# Antibody substitutions against a bacterial DUF4242 domain-containing protein

Target sequence: MHRYMVVRTFPAGALAGLDAAGKKAVNKCNSTHNVKWVYSYANADKTKTFCIYEGPNEQAIRDAAASNKIPVDDIIEIPVVLKPK

Starting antibody Fv, each chain numbered sequentially: VH: DVQLQESGPSLVKPSQTLSLTCSVTGDSKTSRLWSWIRKFPGNRLEYMGYVIYSGNAYYNPSLKSRISITRDTSKNQYYLDLNSVTTEDTATYYCANEMEEYWGQGTLVTVSA VL: DIVLTQSPATLSVTPGNSVSLSCRASQSVSFWLHWYQQKSHESPRLLIKFASYLESGIPSRFSGSGSGTDFTLSINSVETEDFGMYFCQQQLSDIDTFGGGTKLEIK

Predicted complex (target, then binder):
Amino acid sequence: MHRYMVVRTFPAGALAGLDAAGKKAVNKCNSTHNVKWVYSYANADKTKTFCIYEGPNEQAIRDAAASNKIPVDDIIEIPVVLKPK
Amino acid sequence: DVQLQESGPSLVKPSQTLSLTCSVTGDSKTSRLWSWIRKFPGNRLEYMGYVIYSGNAYYNPSLKSRISITRDTSKNQYYLDLNSVTTEDTATYYCANEMEEYWGQGTLVTVSA
Amino acid sequence: DIVLTQSPATLSVTPGNSVSLSCRASQSVSFWLHWYQQKSHESPRLLIKFASYLESGIPSRFSGSGSGTDFTLSINSVETEDFGMYFCQQQLSDIDTFGGGTKLEIK
Repeated sequence: MHRYMVVRTFPAGALAGLDAAGKKAVNKCNSTHNVKWVYSYANADKTKTFCIYEGPNEQAIRDAAASNKIPVDDIIEIPVVLKPK
Repeated sequence: DVQLQESGPSLVKPSQTLSLTCSVTGDSKTSRLWSWIRKFPGNRLEYMGYVIYSGNAYYNPSLKSRISITRDTSKNQYYLDLNSVTTEDTATYYCANEMEEYWGQGTLVTVSA
Repeated sequence: DIVLTQSPATLSVTPGNSVSLSCRASQSVSFWLHWYQQKSHESPRLLIKFASYLESGIPSRFSGSGSGTDFTLSINSVETEDFGMYFCQQQLSDIDTFGGGTKLEIK
């Protein structure tokens, strides 16, 4: 399992409708690809997201996004953790 | 920018296999998913299933025992096989890309003895 | 399956008036709700994605709203080219489903 950051751009207002059912569906879909959504950061209007995933390889992350019907701008492997302390 | 075109027979006899081809041209390299959708007489749309880049396919449960969706990435072609057709399978068949931004023109398939 | 119920089935309107079309889901589809137009003898055309995002090339008289289970497509000042069928589609479940459609016709 490897860690990836996925950059996404959403239309303005789209993510305002993301609810528990949507998150559950995403997690279920990701699990069929052996992908785990860890957490995401977003800008204030939620048009740009930076999502952290675990998965076997980049293609699995890309396939999970396609199956979830959500955009992908970039997928970057991020195996190194830099801590302030 | 992306063009999709369905091809295949317009008439199929009951109990036979319906086989259609979706040919994709233009800038399709960003698309990750390719779907088959059909429209019955009376304007009802049914999502049949899709195939993703890895070749995995996902099917409408109502069709799962009869449907196969496959692809040939070297030809940029996507295929629908629907087995054991009946007159209830008479419909206009469409292929579409991810998020259905682009649809083919549709092909009418009539199932008749 | 998530069932999408569109209402009304037929909506008669005089050009220049505004209309609203309803799509109600049997369970939440979050924001994975899209709207299509289909005119006679044409392929469906995507109008609105993710409930409210107007697709490129679609006139600004079209707008969408809603999330979860209740969604609305609005057409401000209907034009003669707007007559035809309108479908909603959900993409939350493993397999997408479509609503039964609303026919927009001239009064």

All structures here are computer models, and every effect on binding is predicted from them rather than measured.

## Heavy Y58K/E98D and light F31V

Problem: What happens when two aromatic rings go and an acid shortens?

Solution: The variant is far inferior by the score, so the start remains the working design. Light F31 covered target F10, A14, L15, G17 and L18, while both heavy residues only grazed the target. The variant has no reliable pose; valine may be too small for that hydrophobic patch, but its effect is not isolated.

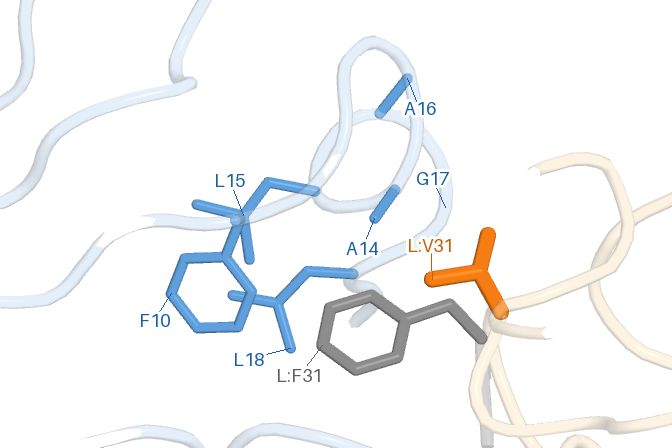
Light F31V, overlaid on the earlier pose near target F10, L15 and L18, with the old side chain gray, the new orange and target residues blue. Dashes in these pictures mark polar contacts in a single prediction; a bond that most other predictions lack is treated as absent in the text.

## Light S30R

Problem: How does arginine compare with serine here?

Solution: It underperforms badly in silico and is dropped. Light S30 hydrogen-bonded to target D19 and the backbone of G17 and D19. Arginine might attract an aspartate, but it probably cannot fit so close to the backbone, and no dependable pose emerges.

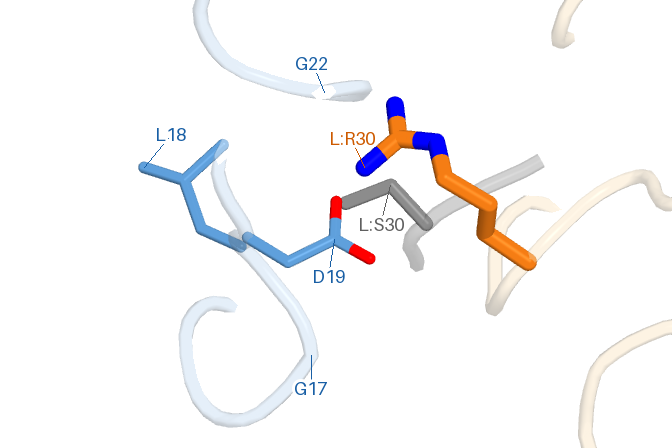
Light S30R beside target G17, L18 and D19.

## Light F31M/Q91D

Problem: What do a flexible hydrophobe and a new acid do together?

Solution: They are expected to hurt greatly and are discarded. Light F31 lay on the hydrophobic patch, and light Q91 against target K69. With the variant's placement uncertain, contacts cannot show which substitution is responsible.

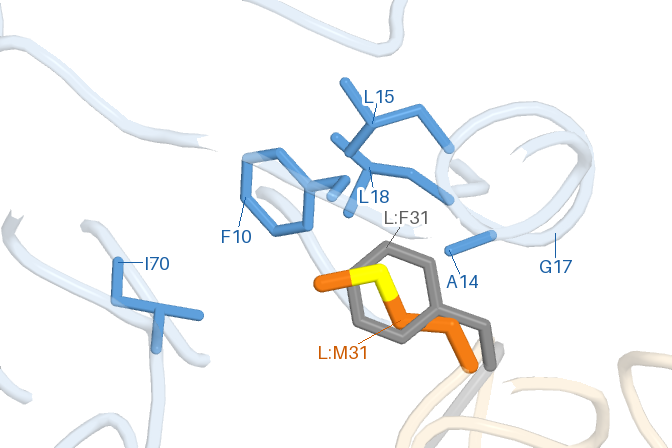
Light F31M among target F10, A14, L15 and L18.

## Heavy I52L/N56K

Problem: How do shifted branching and an added lysine fare?

Solution: The pair outperforms in silico and enters the working design. Heavy L52 rests on target D63 as isoleucine did, while heavy K56 reaches the backbone of target T32, a hydrogen bond asparagine lacked. Heavy Y50 also gains packing and a hydrogen bond with target S67, although heavy Y53 leaves target Q59. The new bonds may explain the gain.

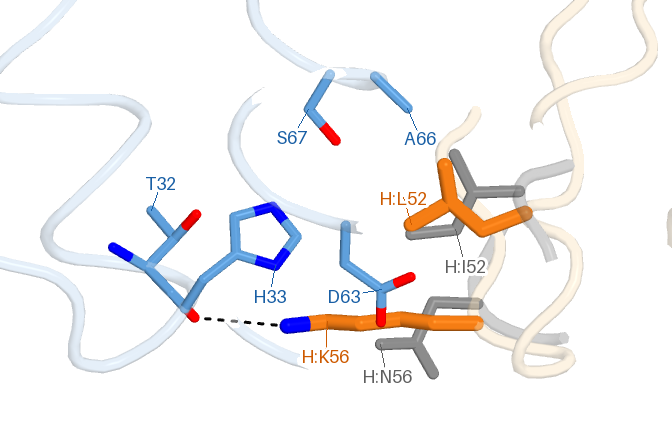
Heavy I52L/N56K near target T32, D63 and S67.

## Heavy S54M and light D94N

Problem: What follows from replacing a hydroxyl and neutralizing an acid?

Solution: By the score, the result is far inferior, and neither is kept. Heavy M54 touches target Q59 and D63 but lacks serine's hydrogen bond to D63. Light N94 loses aspartate's salt bridge to target K28. Leaving a carboxylate beside a greasy side chain is one plausible cost.

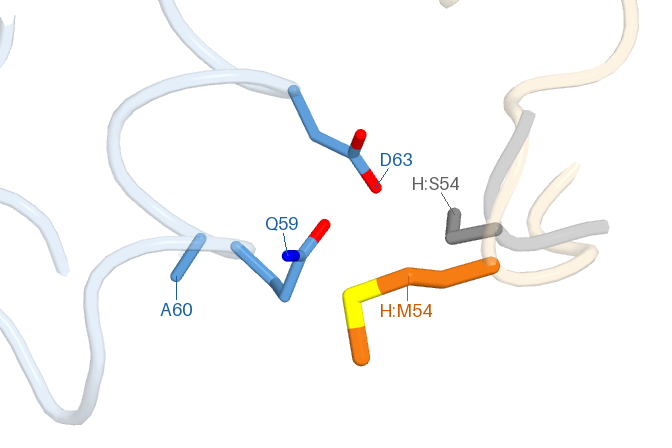
Heavy S54M beside target Q59 and D63.

## Heavy R32Q and light W32F/S93D

Problem: How do two smaller side chains and an extra acid perform?

Solution: They underperform in silico and are set aside. Heavy Q32 trades arginine's contacts with target A66 and the I70 backbone for Q59 and R62. Light F32 retains target I70 but loses L18, G22, V26 and tryptophan's hydrogen bond to the N68 backbone. Light 93 makes no lasting contact either way, so the other two seem likelier causes.

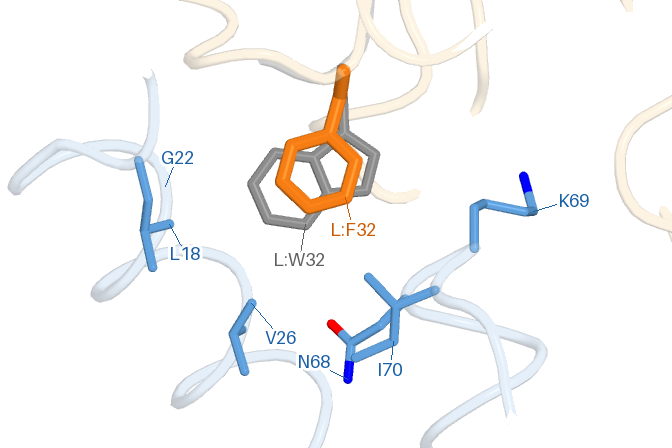
Light W32F among target L18, V26, N68 and I70.

## Heavy Y50Q/L52Y and light Y53W

Problem: What does redistributing aromatic bulk do?

Solution: It is expected to hurt severely, so the working design stands. Heavy Q50 loses tyrosine's hold on target S67. Heavy Y52 takes over that hydrogen bond and adds target H33, while light W53 spreads from target P11 to F10, A14 and P71. Light F31 loses target F10. The added contacts apparently cannot replace the established ones.

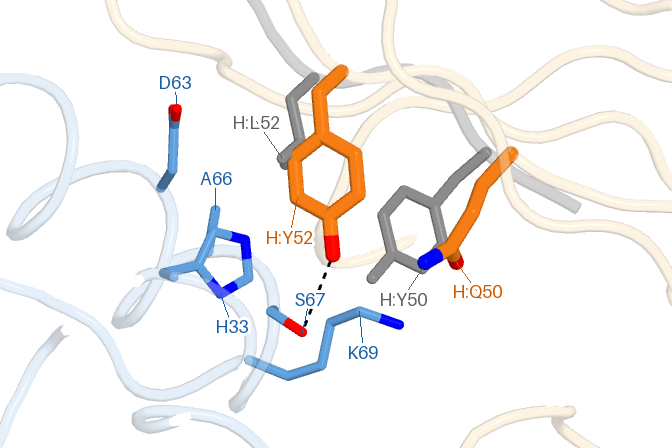
Heavy Y50Q/L52Y near target H33, D63 and S67.

## Light F31M/S93G

Problem: How does methionine fare when paired with a glycine?

Solution: This variant is superior by the score and becomes the working design. Light M31 keeps the hydrophobic patch except target F10 and forms a backbone hydrogen bond with G17. Light W32 gains a bond to the target K69 backbone, while heavy K56 loses its bond to target T32. Light G93, like serine, has no stable contact. Neither substitution earns sole credit, but light Q91D now looks the likelier liability in the earlier pairing.

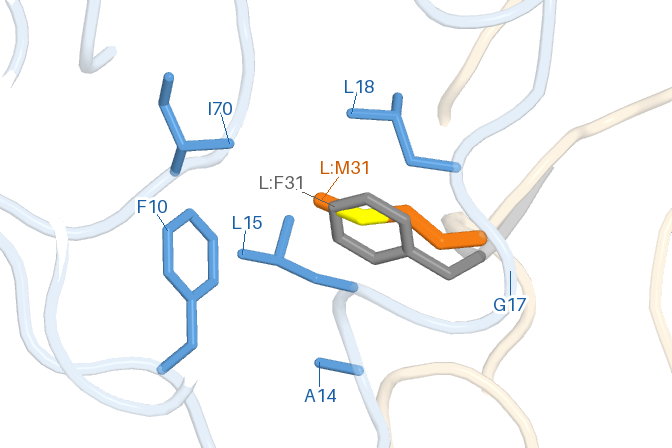
Light F31M with target A14, L15, G17 and L18.

## Heavy Y50R/S54G/M99R

Problem: What is the effect of two arginines and a glycine?

Solution: The variant underperforms sharply in silico and is rejected. Hydrogen bonds from heavy Y50 to target S67 and heavy S54 to target D63 disappear. Heavy R50 sits near target K69, which heavy R99 touches as methionine did, so charge repulsion may compound those losses.

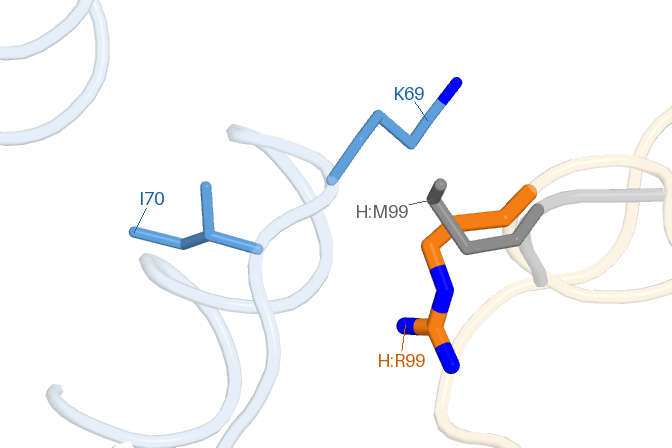
Heavy M99R beside target K69 and I70.

## Light Y53A

Problem: What happens when this tyrosine shrinks to alanine?

Solution: The substitution is expected to help and is carried forward. Alanine still touches target P11, suggesting that the ring is unnecessary. Light M31 loses target A14 and its bond to G17, so the contacts do not readily explain the gain.

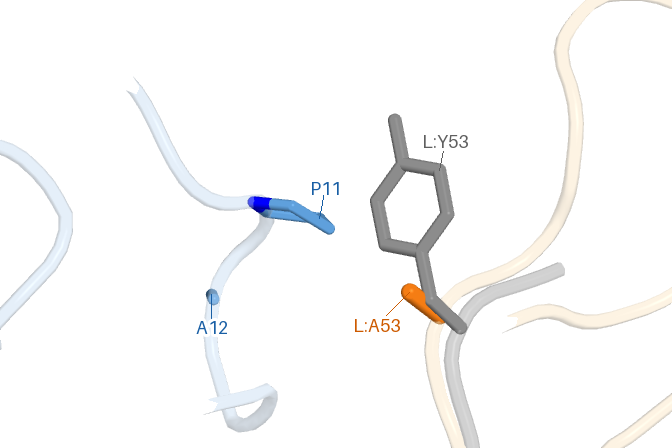
Light Y53A beside target P11 and A12.

## Heavy Y50F and light S28W

Problem: How does removing a hydroxyl combine with adding an indole?

Solution: The combination is far inferior by the score and is not retained. Heavy F50 cannot hydrogen-bond to target S67 and now only brushes it. Light W28 bonds to target D19 as serine did, but light W32 loses its bond to target K69. Either the missing hydroxyl or the added bulk could be responsible.

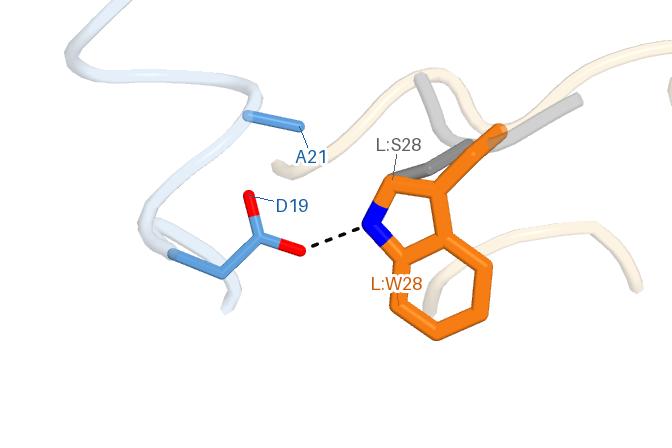
Light S28W near target D19 and A21.

## Light W32G/Q91E

Problem: What comes of exchanging aromatic surface for charge?

Solution: The exchange is expected to hurt greatly and is dropped. Light G32 loses all of tryptophan's packing and backbone bonds. Light E91 stays against target K69 and adds a salt bridge, as does heavy E100. Extra charge pairing seems unable to offset the missing indole.

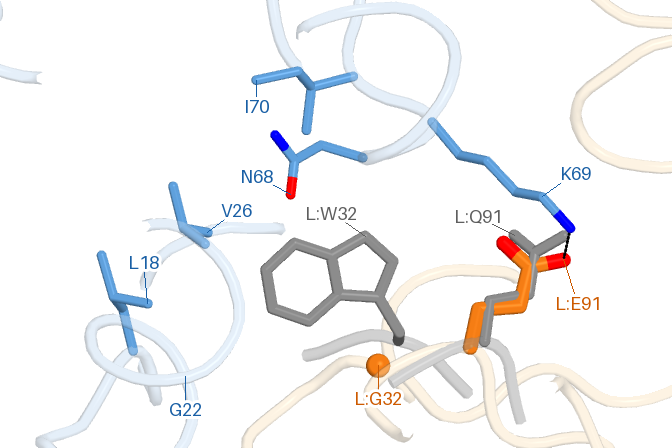
Light W32G/Q91E among target L18, V26, K69 and I70.

## Heavy L52N

Problem: How does a polar residue of similar size compare with leucine?

Solution: Asparagine underperforms by a wide margin in silico, so leucine stays. Contact with target D63 fades, as does packing of heavy R32 on target A66 and heavy Y50 on target S67. Leucine may help seat its neighbours along this helix.

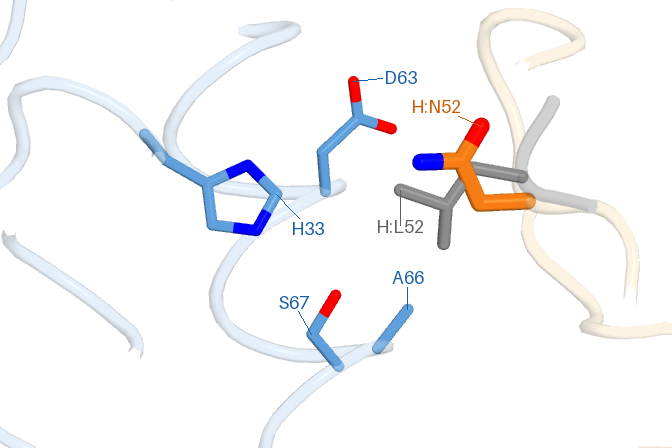
Heavy L52N near target D63, A66 and S67.

## Heavy Y53L

Problem: What does leucine do in place of this tyrosine?

Solution: The variant is about level by the score, and the working design is unchanged. Neither residue holds a steady target contact, which probably explains the indifference.

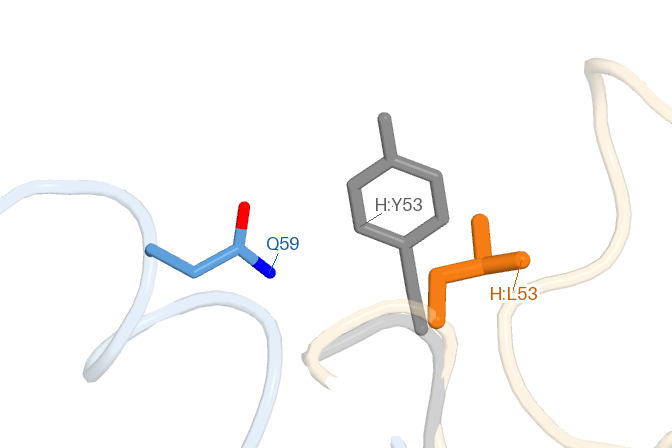
Heavy Y53L near target Q59.

## Heavy Y50R/L52Y

Problem: How do arginine and tyrosine behave together here?

Solution: They are far inferior by the score and are discarded. Heavy Y52 again reaches target H33 and S67, but heavy R50 loses S67 and finds no stable partner. Heavy S54 also loses its bond to target D63, and heavy L33 its packing on target K69. Again, moving the tyrosine seems to disturb neighbouring contacts.

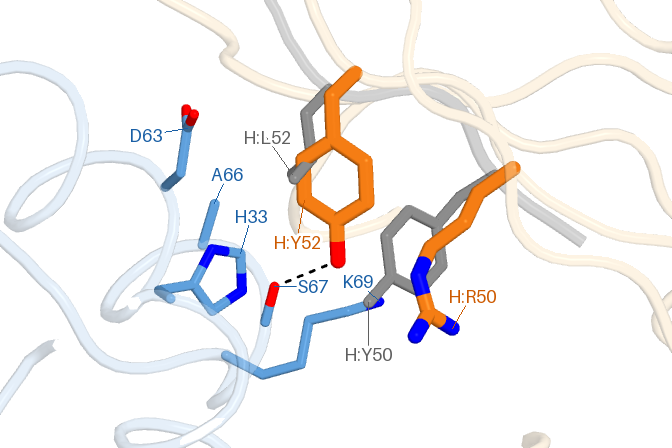
Heavy Y50R/L52Y near target H33, D63, S67 and K69.

## Light A51I/L92I/D94G

Problem: What do two isoleucines and a glycine change?

Solution: Together they outperform the working design in silico and are kept. Light I92 adds target G22 to leucine's contact with A25, and light I51 newly grazes target G17. Light M31 gains target F10 and recovers its G17 bond. Light G94 gives up the salt bridge to target K28, a loss that closer packing may outweigh.

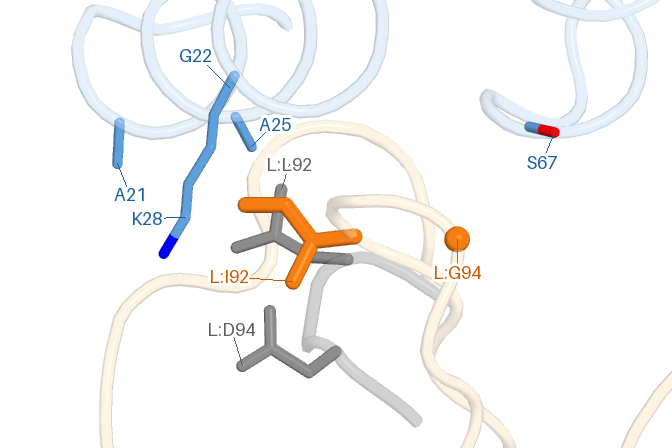
Light L92I/D94G near target G22, A25, K28 and S67.

## What this target wants

The best design carries heavy I52L/N56K and light F31M/A51I/Y53A/L92I/S93G/D94G. It is far superior to the start by the score, with a confidently predicted interface.

Final sequence: VH: DVQLQESGPSLVKPSQTLSLTCSVTGDSKTSRLWSWIRKFPGNRLEYMGYVLYSGKAYYNPSLKSRISITRDTSKNQYYLDLNSVTTEDTATYYCANEMEEYWGQGTLVTVSA VL: DIVLTQSPATLSVTPGNSVSLSCRASQSVSMWLHWYQQKSHESPRLLIKFISALESGIPSRFSGSGSGTDFTLSINSVETEDFGMYFCQQQIGGIDTFGGGTKLEIK

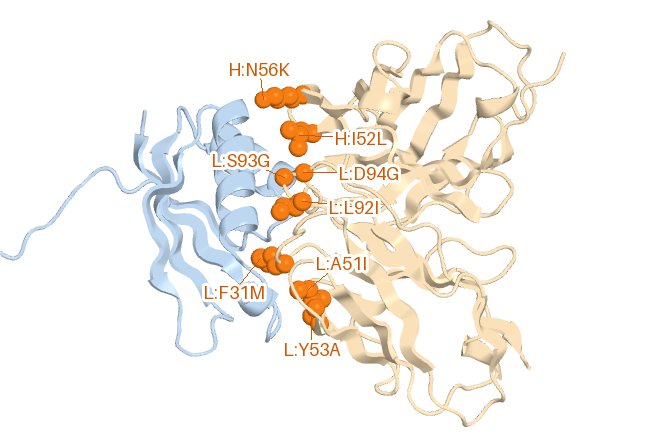
The final complex, with the target pale blue, the binder pale orange and side chains that differ from the start as orange spheres.

On the light chain, the predictions favor a sizeable hydrophobe at 31 against target L15 and L18, tryptophan at 32 for packing and backbone bonds, and a small hydrogen-bonding serine at 30 beside target D19. Alanine suffices at light 53, a branched hydrophobe at light 92 meets target A25, and light D96 pairs with target K69.

On the heavy chain, they favor R32 bonding to the target I70 backbone, hydroxyls at 50 and 54 for target S67 and D63, and leucine at 52.

The clearest substitutions to avoid are light S30R and heavy L52N, each tested alone. Combined variants also argue against shrinking light W32, replacing heavy Y50 or S54, and placing positive charge near target K69.